Recognition of a PaaI family thioesterase by a nanobody

The only tryptophan in the target, a PaaI family thioesterase from a Lachnospiraceae bacterium, lay on a loop at the site considered here. Around it were a helix of mostly small, polar residues, a strand near the N-terminus and an acidic loop near the C-terminus. All structures and effects on binding described below came from a predictive model, and none was measured in a laboratory.

Target sequence: MEIIEIKEGYAKAVLRVDERKVNPIGSVHGGCLFTLADTTAGSAATSHGVWMTTLDADIHFMRPALHQKTLYAEANEIKRGANISLYSVSITDEEGAELVRATFTFASLHKPIEDMGPDNENR

Starting nanobody sequence: EVQLVESGGGQVETGGSLRLSCQASGSTGSILAMAWFRQRPGKEREFVATIAVASGRTTYGSSVKGRFTISRDNAKSTVYLQMNSLKPEDTAVYYCYAREYRSQSWGQGTQVTVSS

The predicted pose of the binder on its target:
Amino acid sequence: MEIIEIKEGYAKAVLRVDERKVNPIGSVHGGCLFTLADTTAGSAATSHGVWMTTLDADIHFMRPALHQKTLYAEANEIKRGANISLYSVSITDEEGAELVRATFTFASLHKPIEDMGPDNENR
Amino acid sequence: EVQLVESGGGQVETGGSLRLSCQASGSTGSILAMAWFRQRPGKEREFVATIAVASGRTTYGSSVKGRFTISRDNAKSTVYLQMNSLKPEDTAVYYCYAREYRSQSWGQGTQVTVSS
């Protein structure tokens, strides 16, 4: 997956589907779709310059992701609080059909993004 | 992936100026912030300056505030560090840094040497 655009409170990502991302019937795994949604929402939430952590999420798999080669995720800010922020995510196919809708709640870690962040690995 | 290439390092006299550049390439649309860090001789790598890509907000380390300016050219995916009123203690290897949500990238570093 690749984040292709970040603006304040907004992010867009693209996922290229390959055979490792699908279940035996050829539908993209729900866990893969959740990771796409979480990463896209997290990029949008962190776009303001402070580390955020996911408190909870609500995700709806409205259509199976069958026969798609590319999926798009867009995250939009619903509300930005001092400690708690809310984001929506829509995952669409190449024709714009909405396959997934999600809502994410983030808590601010009050930590600038130039810090190493929660993942303290050298890369 | 994001790759970073620094340039503009060199030797300069006390009180002089240098401008460092860092060009990002690869999946640059995912970058949340770009920053400069430095490693002085015998010291740990320390924060110098950051710019948040979406907002343009900047933050500086206390030892460089008022003397150094970070800026970014969004069209070129390039970040700059304008270093003015340089002092011998600014002698270091300067590293460009890019932060994505799940990963980070470092440049190879560029040497800045400030002579007395």

Residues were numbered sequentially along each chain, without an antibody numbering scheme. At the outset, the binder's CDR1 lay against target E2, I3 and I6, CDR2 met target K7, E8 and E114, and CDR3 reached the helix at D38 and the tryptophan, W51. Each mutant was made from the best design so far, called the parent sequence, and compared with it.

Y97I, in CDR3, was predicted to impair binding. Neither side chain touched the target steadily, but binder R102 lost its hydrogen bond and packing with target T39, and binder S27 left target E2. The effect was probably indirect, perhaps through the way CDR3 was supported.

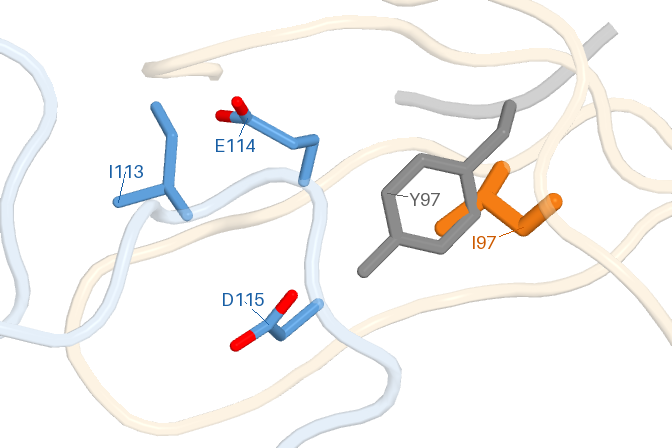
Y97I near target I113, E114 and D115, with the old side chain gray, the new one orange and target residues blue. Each close-up shows one of several predicted models, with close polar atoms joined by dashes; the discussion ignores those that don't recur across predictions.

R57L, in CDR2, made no appreciable difference to predicted binding. The arginine had only grazed target H48 and the leucine found no lasting partner, so little was at stake in this pose.

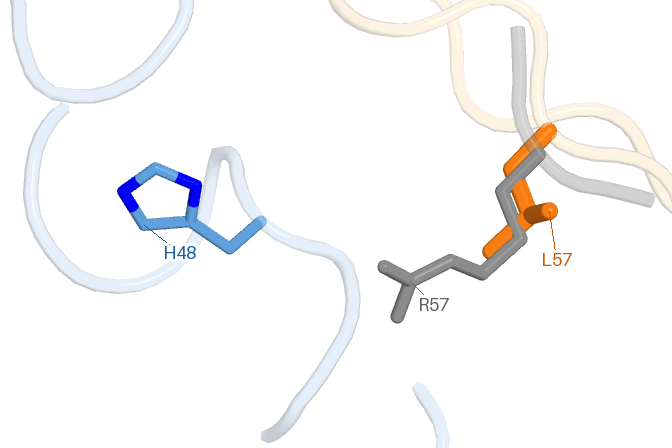
R57L near target H48.

The CDR3 mutant Y101F was less likely to bind, by the model. Tyrosine had rested against target T39, G42, S43 and W51, whereas phenylalanine kept only the first two, and binder R102 no longer packed against T39. The hydroxyl may have helped seat the ring on this polar helix.

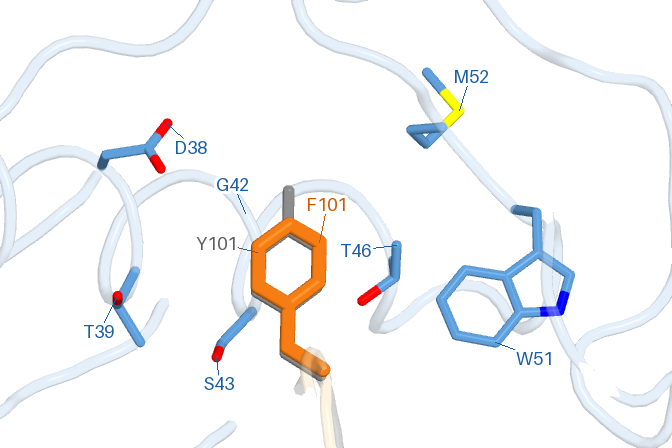
Y101F with target T39, G42, S43 and W51.

T50R, in CDR2, was computed to be unfavorable. Arginine kept the threonine's contact with target E114 and added a salt bridge, while binder R102 lost its packing on target T39. Pairing the charges apparently did not repay the cost of fitting in a long side chain.

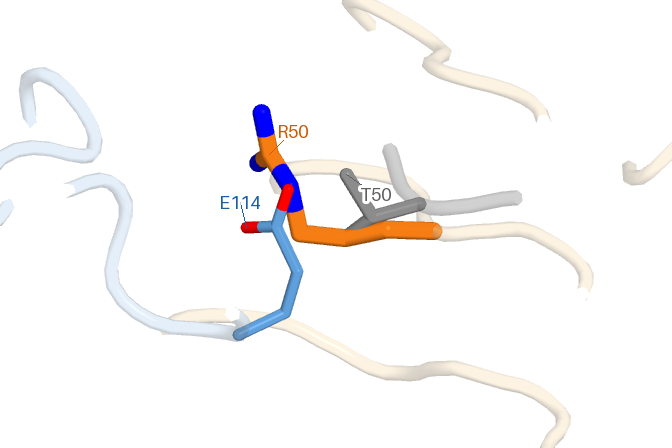
T50R with target E114.

With S55E, also in CDR2, predicted binding stayed about level. Glutamate touched target E8, as serine had, and reached target H48 too. The proximity of two negative charges may have canceled any benefit.

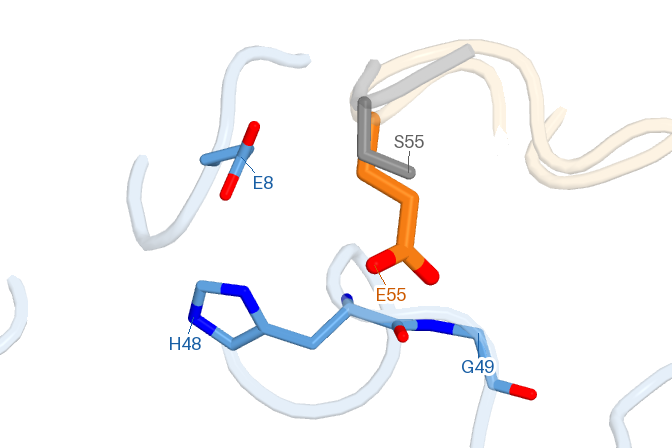
S55E with target E8 and H48.

S55N was likewise computed to be neutral. Asparagine kept the contact with target E8 and added a hydrogen bond to it. Such bonds often gain little where water can satisfy both partners equally well.

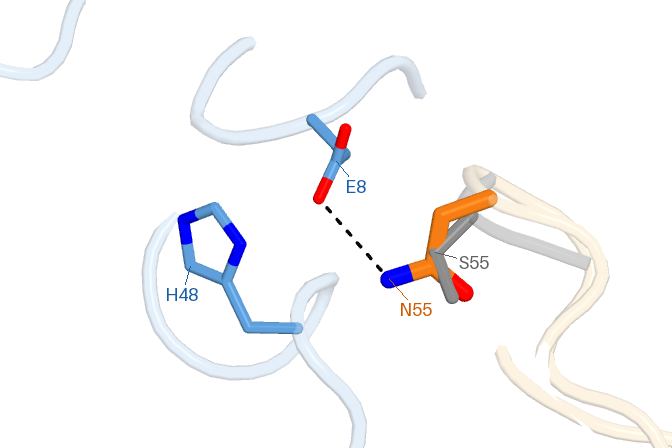
S55N with target E8 and H48.

Combining G29Y in CDR1 with Y97K in CDR3 left the design about as likely to bind, by the model. The tyrosine lay against target I4, where glycine had only skimmed the strand, and the lysine formed a new hydrogen bond to the backbone of target E114. Binder Y101, however, lost target S43. Gains and losses may have balanced, and the starting sequence remained the parent.

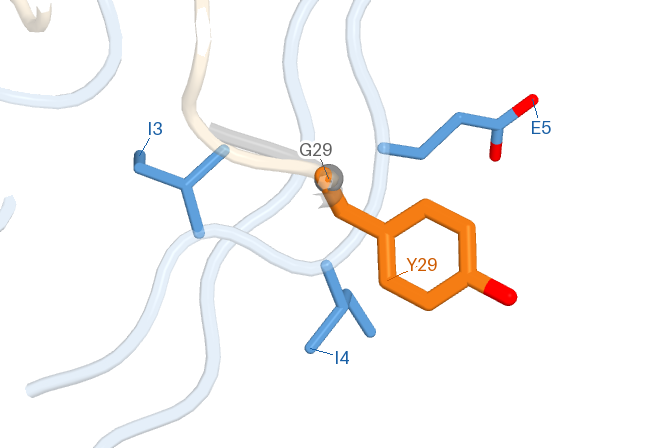
G29Y with target I3, I4 and E5.

S30G, in CDR1, was predicted to improve binding, and this mutant became the parent sequence. The serine's packing against target I3 disappeared, but the hydrogen bond between the two backbones survived. Contacts alone did not explain the gain. Glycine, which can adopt backbone angles that strain other residues, may have let the loop meet the strand more comfortably.

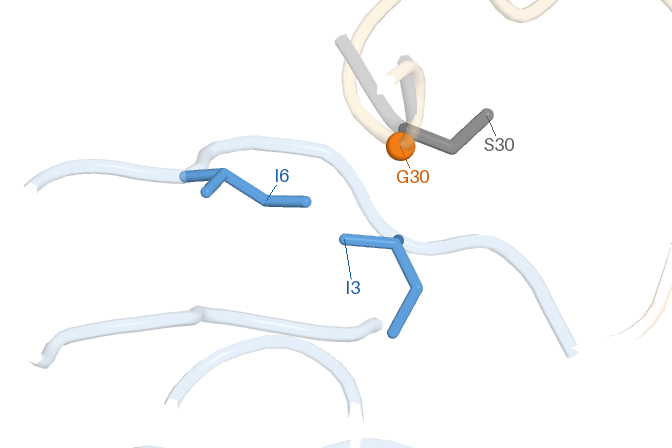
S30G with target I3 and I6.

A54L in CDR2, together with E100T in CDR3, had no net effect on predicted binding and was not retained. Leucine exchanged the alanine's contacts with target K7 and E8 for one with target S47, while binder position 100 brushed target W51 both before and after. The nanobody shifted, bringing its L32 from target S43 to W51, and its F47 and T50 against target M116.

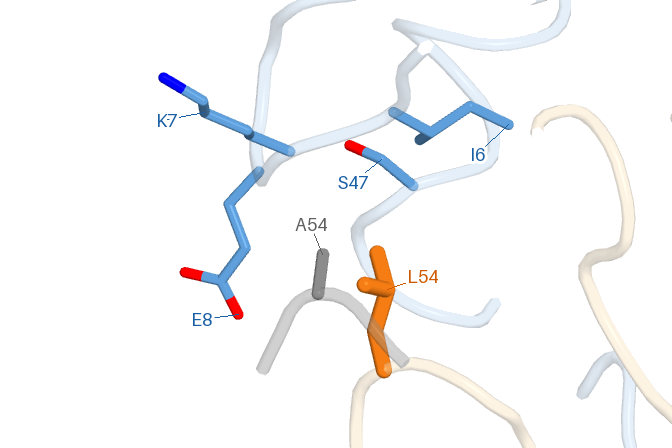
A54L with target K7, E8 and S47.

The CDR3 pair R102S and Q104E was computed to be unfavorable. Serine barely reached target T39, forfeiting the arginine's hydrogen bond there and its salt bridge with target D38. Binder position 104 lost its faint contacts with target M116 and E121. The missing salt bridge was the likeliest cause, although adding negative charge near an acidic loop could also have contributed.

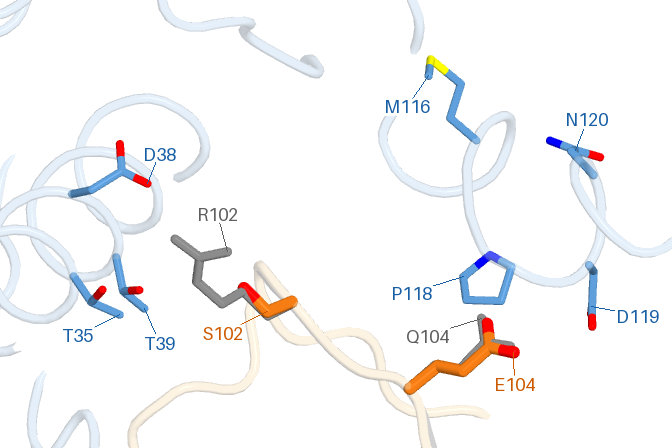
R102S and Q104E with target D38, T39 and M116.

A54L alone made the design more likely to bind, by the model, and was carried forward. Leucine again left target K7 and E8 for S47, and the pose again shifted. Binder L32 traded target S43 for W51, and framework F47 of the binder met target M116 and G117. Better burial of hydrophobic side chains plausibly explained the gain, which E100T had evidently offset in the earlier pair.

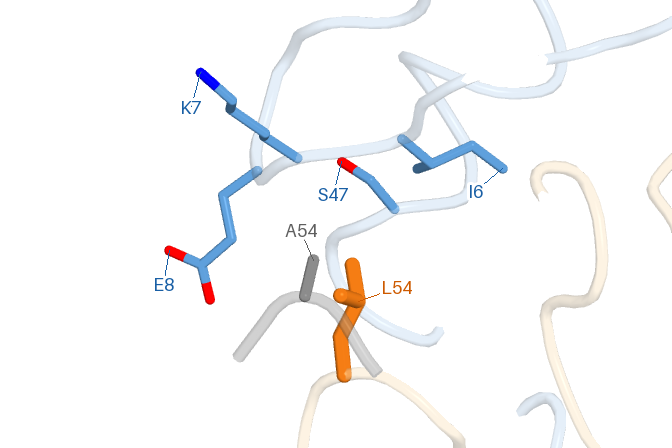
A54L with target I6, K7, E8 and S47.

Predicted binding was essentially unchanged by G29K in CDR1. Lysine leaned on target I4, which glycine had scarcely touched, but binder G30 lost its backbone bond to target I3 and binder L32 lost target I6. One grip on the strand seemed to have replaced another.

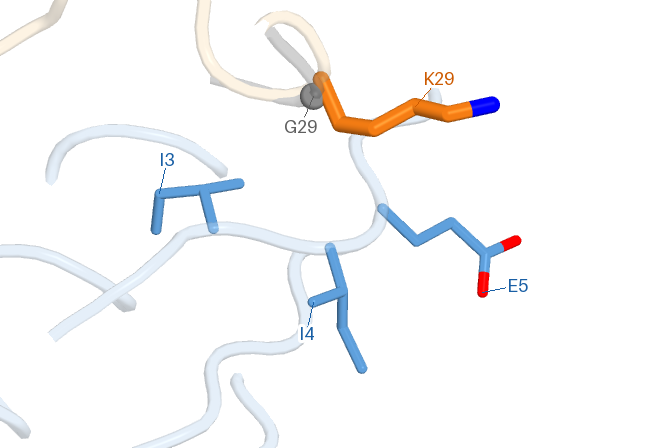
G29K with target I3, I4 and E5.

T50S in CDR2 and Q104G in CDR3 were together computed to be favorable, giving a new parent sequence. Threonine had touched target E114 and M116. Serine gave up M116 but hydrogen-bonded to the E114 backbone, while binder T59 lost its own bond to that backbone and binder A33 gained contact with target I113. Binder position 104 had no steady partner in either form. The smaller serine may have let the target loop settle closer, but the two changes were not tested separately.

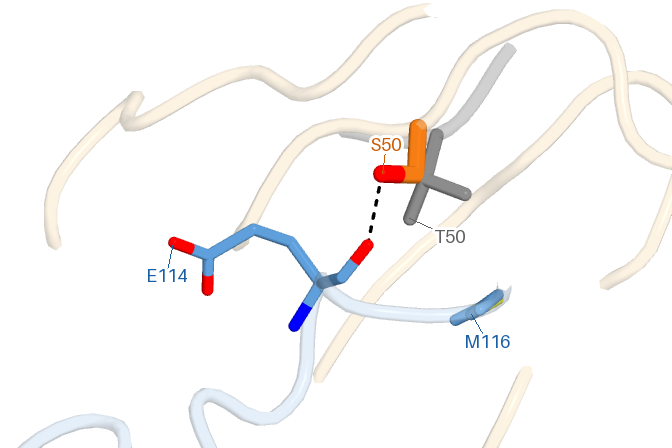
T50S with target E114 and M116.

G30V, in CDR1, was predicted to impair binding severely. Valine pressed against target I3, but the backbone hydrogen bond made by glycine was gone. As the pose shifted, binder S27 lost its bond to target E2 and binder L32 lost target I6 and W51, losses that new contacts with target I113 and M116 did not redeem. A branched side chain probably could not fit so close to the strand.

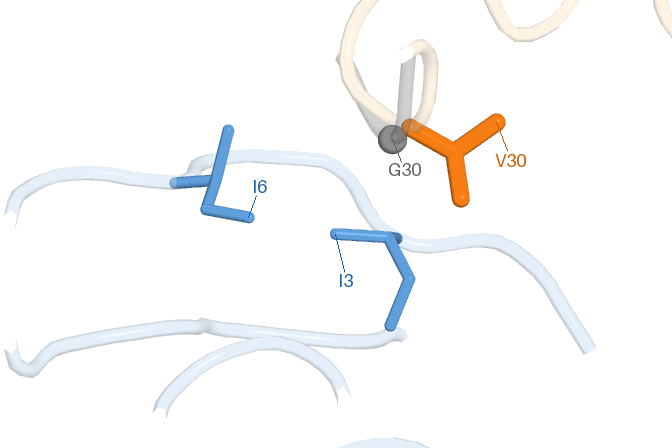
G30V with target I3 and I6.

The model rated L54M, in CDR2, about as likely to bind as the parent sequence, which was kept. Methionine preserved the contacts with target K7 and S47 that leucine made in this parent, and added target E8. Either hydrophobic side chain appeared able to fill the space.

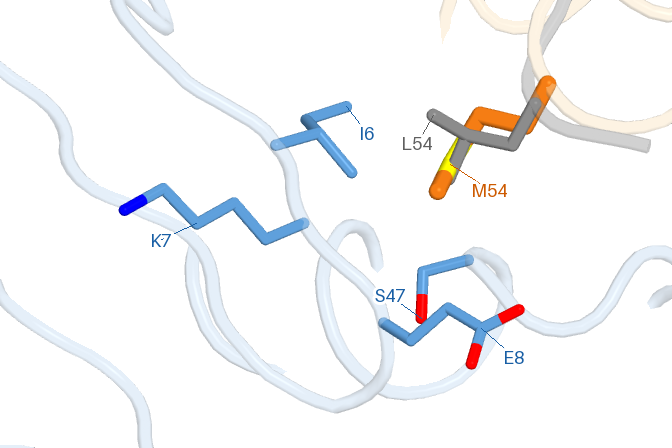
L54M with target K7, E8 and S47.

G29M in CDR1 with S50Y in CDR2 was computed to be strongly unfavorable. Methionine reached target I4, and tyrosine lay against target I113 and E114 without the serine's hydrogen bond. The nanobody moved, losing its bonds to target E2 and I3 and the contact between its L32 and target W51. Since position 29 had tolerated large residues and position 50 had fared poorly with arginine, the bulky tyrosine was the more probable cause, though it was not isolated.

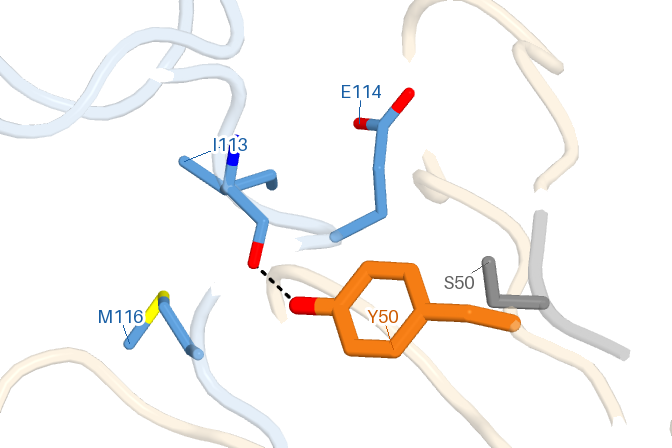
S50Y with target I113, E114 and M116.

G29S and L32Q, both in CDR1, made the design less likely to bind, by the model. Serine hydrogen-bonded to the backbone of target I4. Glutamine kept the leucine's contact with target I6 and bonded to target T46 and the S43 backbone, but gave up W51. Binder G30 and R102 lost their bonds to target I3 and T39, respectively. The new polar contacts may have been a poor exchange for hydrophobic packing, although either change could have been responsible.

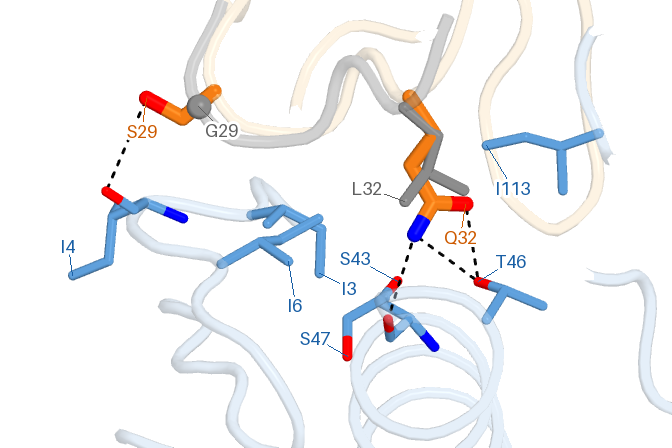
L32Q and G29S with target I4, I6, S43 and T46.

The best design carried S30G, T50S, A54L and Q104G. It was far more likely to bind than the starting nanobody, by the model, and its interface was predicted with confidence.

Final nanobody sequence: EVQLVESGGGQVETGGSLRLSCQASGSTGGILAMAWFRQRPGKEREFVASIAVLSGRTTYGSSVKGRFTISRDNAKSTVYLQMNSLKPEDTAVYYCYAREYRSGSWGQGTQVTVSS

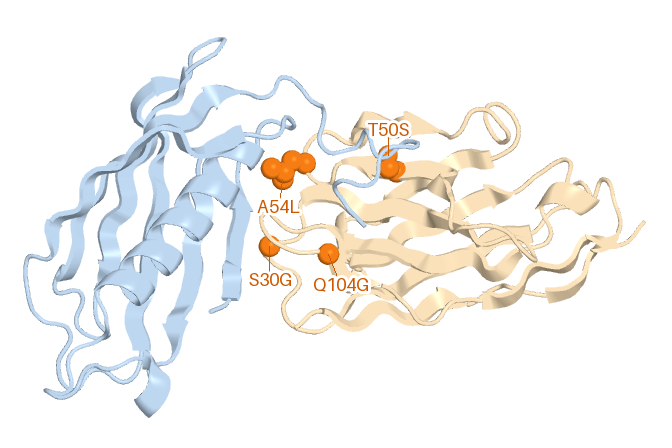
The final complex, with the target pale blue, the binder pale orange and side chains that differ from the start as orange spheres.

The predictions favored a binder that held the strand, the helix and the C-terminal loop at once. Glycine suited binder position 30, backbone to backbone with target I3, and leucine at 32 bridged target I6, T46 and W51. Position 54 favored leucine or methionine against target K7 and S47. On the helix, the preferred residues were tyrosine at binder position 101 and arginine at 102, paired with target D38. A small polar residue at 50 suited target E114, while binder A35, F37, F47 and Y97 surrounded target M116.

The predictions argued against branching at binder position 30, bulk at 50, isoleucine at 97 and removal of the hydroxyl at 101, and less certainly against a polar residue at 32 or loss of the charge at 102. Extra contacts from positions 29 and 55 brought no evident benefit, and new hydrogen bonds or salt bridges were not favored when they came at the expense of the existing fit.